A binder at this site on a pyrimidine/purine nucleoside phosphorylase from unclassified Nitrosomonadales faced a mixed chemical problem. The target's strands presented phenylalanine rings alongside acidic and basic side chains, while its loops offered backbone groups that needed well-placed hydrogen-bond partners. Covering the greasy parts meant finding company for the polar ones too.

The target sequence, possibly one domain of the enzyme, was: MSDRFDNVSVGKKANVFFDGKCVSHSVFFPDGTRKTVGVIMPGSQLTFNVGAPELMEITGGTCEVKIAGEPVFKIYAAGTSFKVAENSSFEIHAKDEVNYVCSFG

The starting design was a 125-residue nanobody: EVQLVESGGGLVEAGGSLRLSCVASGLTFSRYNMAWFRQVPGQEREFVSHINSRGDSTYYADSVKGRFTISRDNAKNAMYLQMNELKPDDTAVYYCAAYLGHDLYGENENLYNFWGQGTQVTVSS

Structure prediction before any mutation:
């Protein structure tokens, strides 16, 4: 049950970023909000700049994340999450594939 | 209620210029990435240009690079598209669109939560 969203619309065309290193689908909820469900490909070292606050929930794999203003990378495994403040950024390193859900706002 | 309202469309001769505006309300504009799309009746909506929430990253479809310039003024809750060297092939309804998300370039319509009603641009030969 926690592995699936129920009663949502899914954008059929994928969002493709960083030359295919990050791929996601938009998921639209009945209240009009949008989340993304995605994957970061093995060997990726990606920097995300954000406008609105974000919640990144790791649903598969393990990554290292450095949030702007923090001194070091931290490990996030499946079942963990991190928050990114408004107008901030994070760097995420994926040795193997990493699955995630991203919420905004 | 979120509203995006386009203006500035019209009829122009080939080689001419137009400036489109998109004014937003009901949202915290500085948090949103913005884009222009266009559509010819009977065709899929086509990506034109993207600008991130801070305004420091822009992208353009190949068909408009060098002729169109996207910009934004977060103090006025507005985004703009300066269109120069217009061609008949630029004739379309132009839509502004917005989404919360990473500052990443996004051609996929499904990134965007909010859409304007569109403004017609017609370029005569």
């Amino acid at each position: 049950m926690s592995d699936r969203f129920d009663n949502v619309s899914v954008g059929k065309k994928a969002n493709v970023f960083f030359d295919g290193k990050c791929v996601s689908h938009s998921v639209f909820f009945p209240d009009g909000t949008r989340k993304t469900v995605g994957v970061i490909m093995p060997g990726s070292q990606l920097t995300f700049n954000v406008g609105a606050p974000e919640l990144m929930e790791i649903t598969g794999g393990t990554c290292e994340v450095k949030i702007a203003g923090e001194p070091v990378f931290k490990i996030y495994a499946a079942g963990t999450s991190f928050k990114v403040a408004e107008n901030s950024s994070f760097e995420i390193h994926a040795k193997d594939e990493v699955n995630y859900v991203c919420s905004f706002g | 209620e979120v509203q995006l309202v386009e203006s500035g469309g019209g009829l122009v001769e080939a080689g001419g210029s137009l400036r489109l505006s998109c004014v937003a309300s009901g949202l915290t504009f500085s948090r949103y990435n913005m884009a222009w799309f266009r559509q010819v009746p009977g065709q899929e909506r086509e990506f034109v240009s993207h600008i991130n929430s801070r305004g420091d990253s822009t992208y353009y479809a190949d068909s408009v690079k060098g002729r169109f310039t996207i910009s934004r003024d977060n103090a006025k809750n507005a985004m703009y598209l300066q269109m120069n060297e217009l061609k008949p092939d630029d004739t379309a309804v132009y839509y502004c669109a917005a989404y919360l998300g990473h500052d990443l370039y996004g051609e996929n319509e499904n990134l965007y939560n909010f859409w304007g009603q569109g403004t017609q641009v017609t370029v005569s030969s």

All structures here were computed, and every effect on binding was inferred from a model's assessment of the interface, not measured. Residues are numbered sequentially along each chain, without an antibody numbering scheme. All mutations were in the binder, and each mutant was built from and compared with the working design, the best one up to that point.

G101Y, in CDR3, gave a large predicted loss. The glycine had made only glancing contact with target R34, V50, G51, E54 and F104, and the tyrosine mutant had no reliable binding pose. The loop probably ran too close to the target to admit a ring, or needed glycine's backbone freedom. G101 was kept.

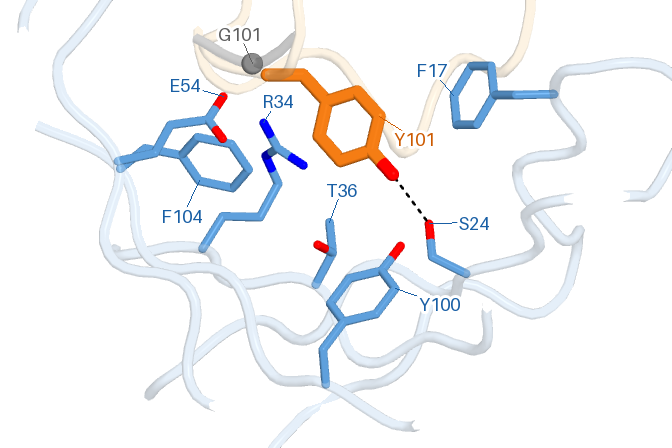
G101Y, with the old side chain in gray, the new one in orange and target residues, including R34, E54 and F104, in blue. The close-ups each come from a single predicted structure, whose polar contacts are dashed; the text follows the consensus of the predictions, so the two can differ.

The CDR1 mutation R31N was expected to hurt. Arginine had lain against target A52, P53 and E86, forming a salt bridge with E86, whereas the short, neutral asparagine reached only A52. Binder R54 also lost its hydrogen bond to the target V50 backbone, so the cost may have arisen partly outside CDR1. The mutant was set aside.

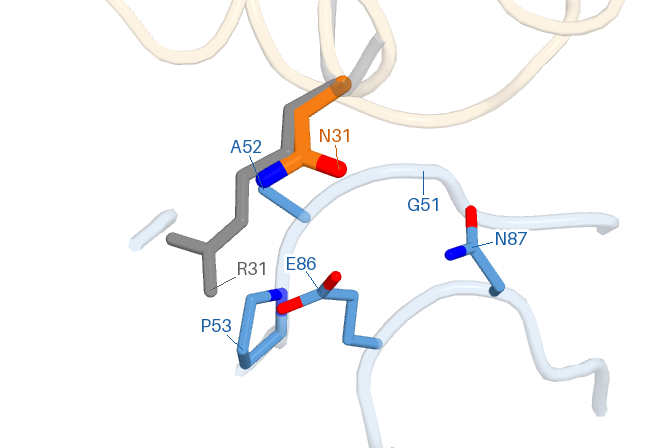
R31N beside target A52, P53 and E86.

Together, L100G and N113V in CDR3 produced a predicted loss. L100 had rested on target A52 and F104, with a backbone hydrogen bond to target R34. N113 had leaned on R34 and hydrogen-bonded to the target G32 backbone. The mutant could not be placed with confidence. Removing a hydrophobic side chain and a polar amide could each have mattered, and neither mutation was retained.

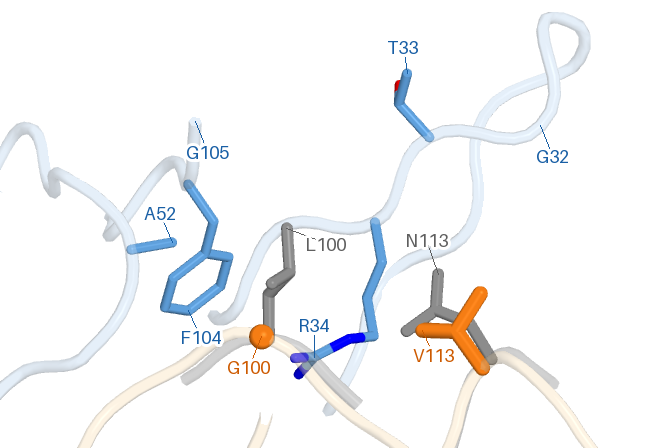
L100G and N113V with target G32, R34, A52 and F104.

S53N, in CDR2, was expected to help. Serine had only grazed target G51, but the longer asparagine hydrogen-bonded to target N87, plausibly because amides pair well as donor and acceptor. Binder R54 gave up its bond to the target V50 backbone and settled against N87, while binder G101 gained a backbone hydrogen bond with G51. This mutant became the working design.

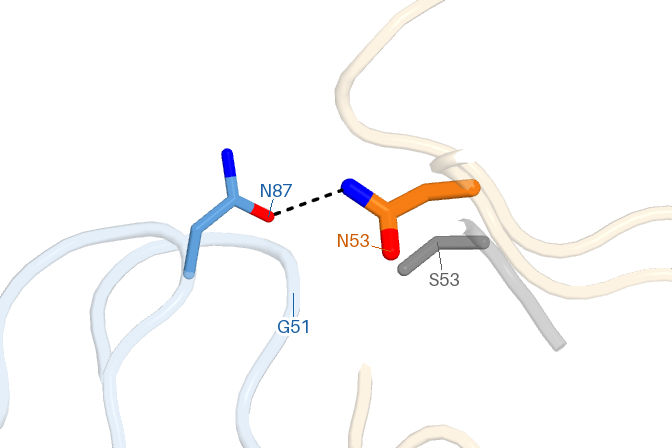
S53N near target G51 and N87.

With L100M came a predicted gain. Methionine preserved the backbone hydrogen bond to target R34 and the packing on target A52 and F104, and it extended to target G105. An unbranched, flexible side chain may have followed this surface better than leucine. Although binder G101 lost its backbone bond with target G51, M100 was carried forward.

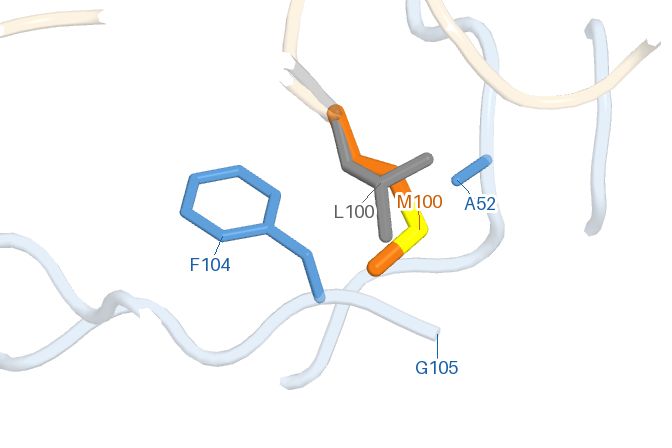
L100M with target A52, F104 and G105.

Combining S57T in CDR2 with L104Q in CDR3 was expected to help. Neither serine nor threonine at 57 touched the target consistently. Leucine at 104 had been lying on target F18, whereas glutamine lay on target F17, and binder D103 picked up packing against target N49. Glutamine's methylenes can cover a ring while its amide stays hydrated, but the gain could not be assigned to either mutation alone. Both joined the working design.

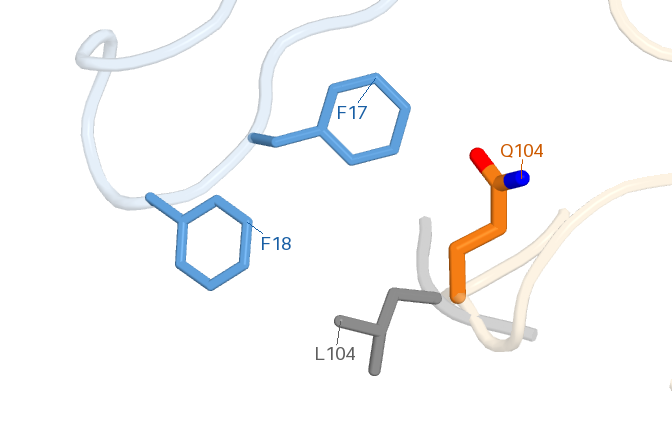
L104Q near target F17 and F18.

For N113M, the result was a predicted loss. Asparagine had contacted target F28 and R34 and hydrogen-bonded to the target G32 backbone, while methionine retained only R34. Elsewhere, binder Y105 gained packing on target F17 and a hydrogen bond to the target F18 backbone, but binder D103 and Q104 lost their packing on target N49 and F17, respectively. The longer side chain may have disturbed how CDR3 sat. N113 stayed.

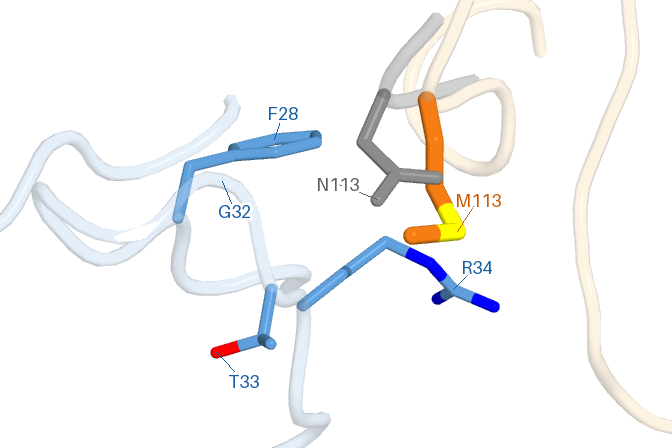
N113M with target F28, G32 and R34.

N108S, also in CDR3, was expected to hurt. Asparagine had rested against target K13 and hydrogen-bonded to the backbone of target K13 and A14, as well as to target N15. Serine merely brushed K13 and N15. Its hydroxyl was probably too short to replace the amide in this network, and the working design was unchanged.

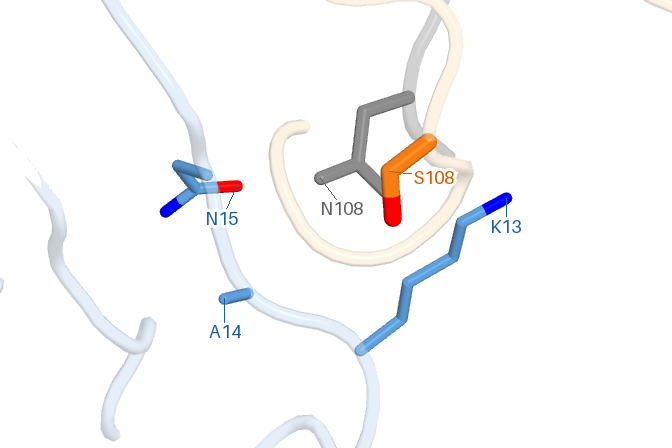
N108S beside target K13, A14 and N15.

The CDR3 mutations H102R, Y105T and N113S together yielded a predicted gain. Like histidine, arginine at 102 packed on target F17 and F48, but it turned a hydrogen bond with target E54 into a salt bridge. A long side chain ending in a positive charge seemed well suited to an acid beside aromatic rings, although its contribution was not isolated. Position 105 had no persistent contact before or after. S113 only skimmed target F28 and R34 and lacked the bond to target G32, which was evidently dispensable in this combination. Binder R54 also lost a hydrogen bond to target N87. All three mutations were adopted.

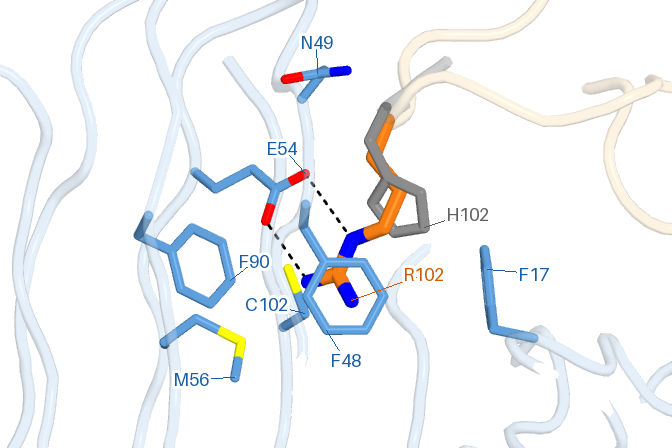
H102R among target F17, F48 and E54.

Pairing R102Q with N108E was expected to hurt badly. Glutamine at 102 still contacted target F48 and hydrogen-bonded to target E54, but the salt bridge and the contact with target F17 were gone. Glutamate at 108 formed a salt bridge with target K13 in place of the hydrogen bonds to the K13 and A14 backbone and to N15. Binder N110 gained a bond to the K13 backbone. The new ion pair apparently did not make up for the losses, though the cost could not be divided between the mutations. Both were discarded.

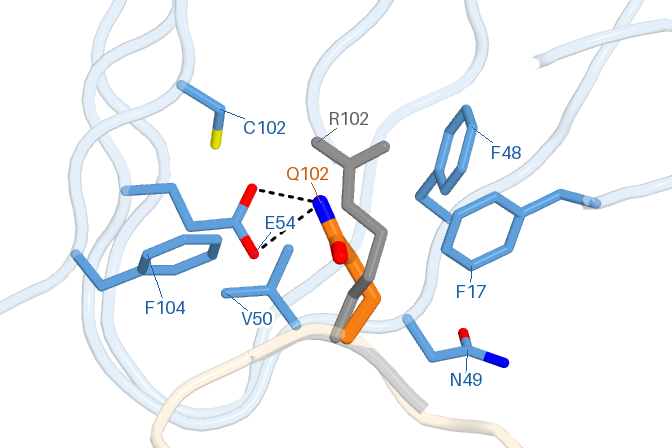
R102Q with target F17, F48 and E54.

Y112F, in CDR3, registered as a predicted loss. Either ring made only marginal contact with target F28, so the contacts did not explain the result. The hydroxyl may have supported the nanobody's own structure, and Y112 was retained.

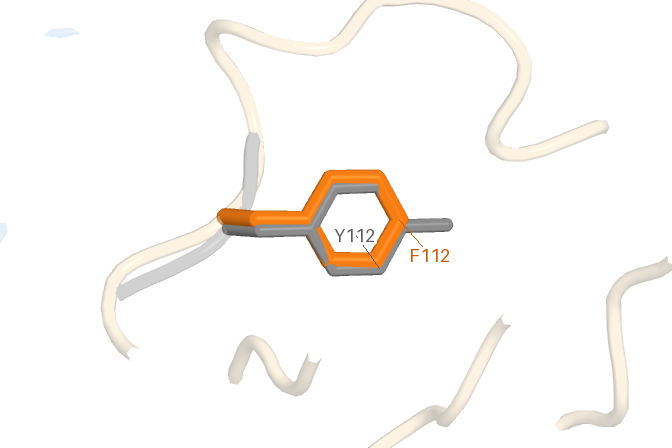
Y112F, with no target residue close enough to be drawn.

R31N, made on the current working design, left predicted binding essentially unchanged. Again asparagine kept the contact with target A52 while giving up target P53 and the salt bridge to target E86. This time binder R54 lost no bond, which may account for the difference from the earlier result. The value of the salt bridge seemed to depend on the rest of the interface. R31 remained.

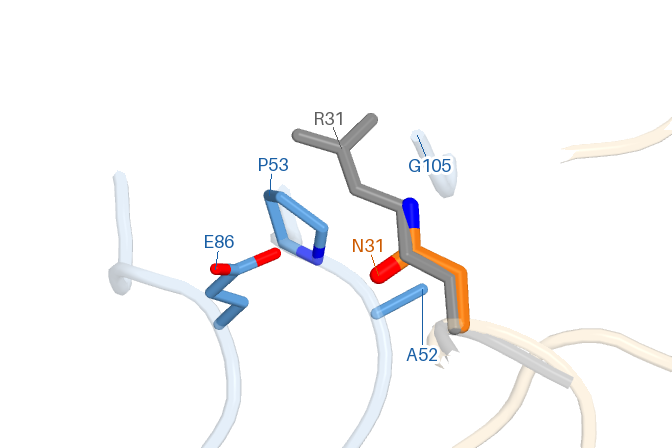
R31N near target A52, P53 and E86.

At the same position, R31W brought a large predicted loss. The nanobody adopted a different pose, with tryptophan against target F18 and hydrogen-bonded to target D19, away from arginine's partners A52, P53 and E86. Since asparagine had been tolerated in this background, the bulky ring was a likelier cause than the missing charge. The mutant was dropped.

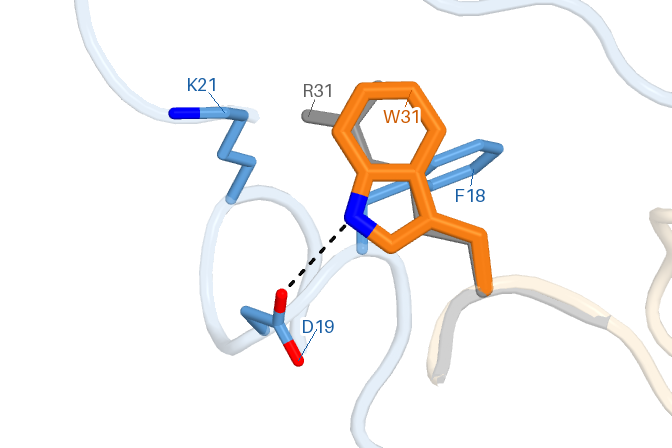
R31W with target F18, D19 and K21, and the old binder laid onto the new pose.

M100Y was expected to hurt. Tyrosine kept the backbone hydrogen bond to target R34 and the contacts with target A52, F104 and G105, and binder R31 gained packing on target E86. These contacts offered no explanation, though a rigid ring may have fitted less comfortably than methionine. M100 stayed in place.

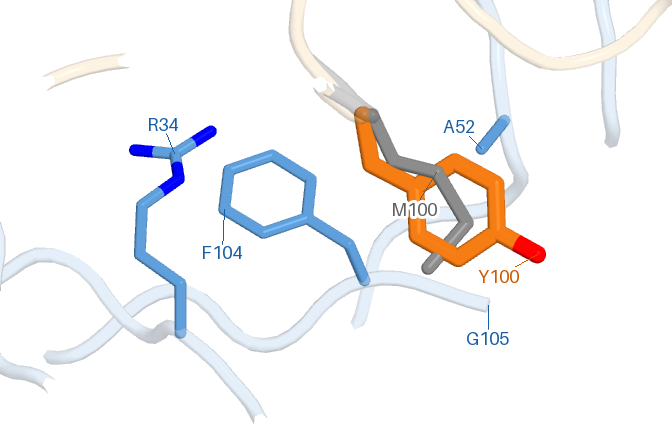
M100Y with target R34, A52, F104 and G105.

A mutant carrying R102K, D103N and Y112F showed a predicted loss. Lysine maintained the salt bridge to target E54 and the packing on target F17 and F48, adding packing on E54 and target F90. N103, like aspartate, lay against target N49 and paired with it backbone to backbone. Position 112 still hardly reached target F28. Binder R54 lost its hydrogen bond to the target V50 backbone, which the working design had regained. Because Y112F had been unfavorable alone, this result did not establish a penalty for lysine or asparagine. None of the mutations was kept.

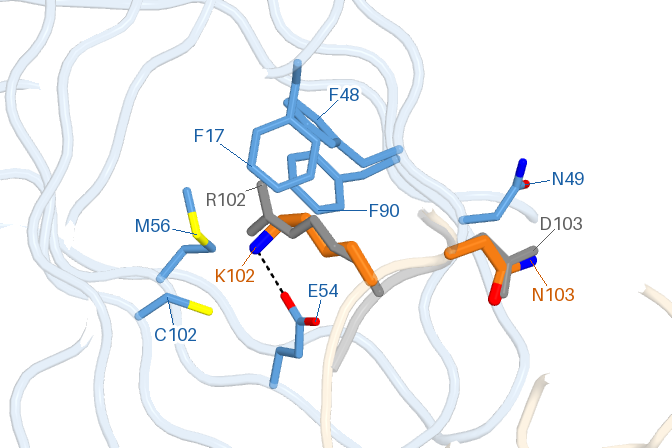
R102K and D103N with target F17, F48, N49, E54 and F90.

N53R in CDR2, together with Y99F in CDR3, was expected to hurt substantially. Arginine reproduced asparagine's contact with target G51 and its hydrogen bond to target N87, and either ring at 99 only grazed target R34. The visible casualty was binder R54's bond to the target V50 backbone, which alone hardly explained so large an effect. Adjacent arginines might have crowded or repelled each other, or the Y99 hydroxyl might have had a structural role. The working design stood.

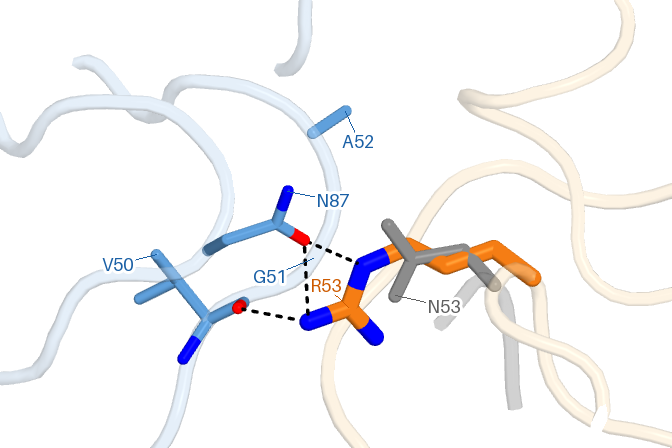
N53R beside target V50, G51 and N87.

G101S with N110D, both in CDR3, led to a large predicted loss. Serine at 101 pressed against target F104, which glycine had only brushed. Aspartate at 110 stayed on target G11 but exchanged asparagine's backbone hydrogen bond to target S26 for bonds to the target K12 and K13 backbone. The result was consistent with little tolerance for a side chain at 101, as with tyrosine, but the new charge at 110 could also have been responsible. Neither mutation was taken forward.

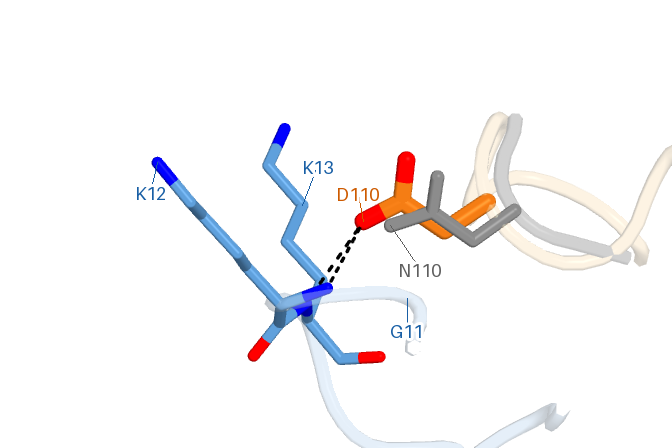
N110D near target G11, K12 and K13.

The best design overall carried S53N, S57T, L100M, H102R, L104Q, Y105T and N113S. Its interface was modelled with confidence, and it represented a large predicted gain over the starting nanobody.

Its sequence was: EVQLVESGGGLVEAGGSLRLSCVASGLTFSRYNMAWFRQVPGQEREFVSHINNRGDTTYYADSVKGRFTISRDNAKNAMYLQMNELKPDDTAVYYCAAYMGRDQTGENENLYSFWGQGTQVTVSS

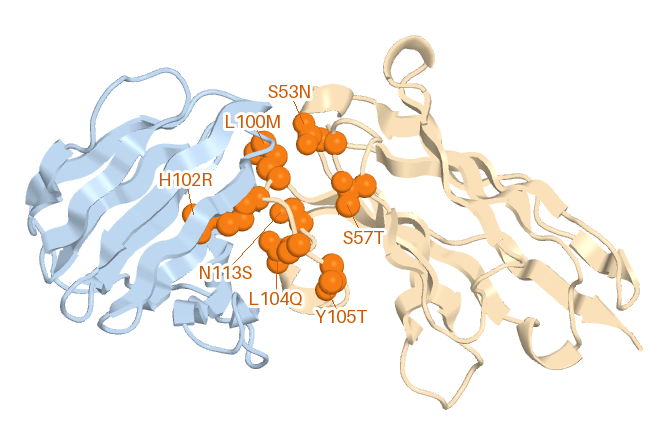
The final complex, with the target in pale blue, the binder in pale orange and side chains that differ from the start as orange spheres.

The predictions favored an interface carried mainly by CDR3. At binder position 100, flexible, hydrophobic methionine across target A52, F104 and G105 was preferred to leucine or tyrosine, with glycine beside it at 101. Position 102 appeared to suit a long, positively charged side chain that could lie on target F17 and F48 and reach E54, although arginine was only introduced alongside other mutations. Binder N108 supplied an amide for target K13, A14 and N15. Backbone hydrogen bonds from binder D103 to target N49, N110 to target S26, and M100 and L111 to target R34 secured the loop, while binder Q104 covered target F17. In CDR2, the predictions favored asparagine at 53 facing target N87, with binder R54 bonded to the target V50 backbone. Binder R31 paired with target E86 but was replaceable by asparagine in the later background.

The predictions argued against bulky rings at binder positions 31, 100 and 101, serine at 108, methionine at 113 and removal of the Y112 hydroxyl. Acids at 108 and 110, glutamine at 102, serine at 101, and N53R with Y99F were suspect too, but appeared only in combined mutants with large predicted losses.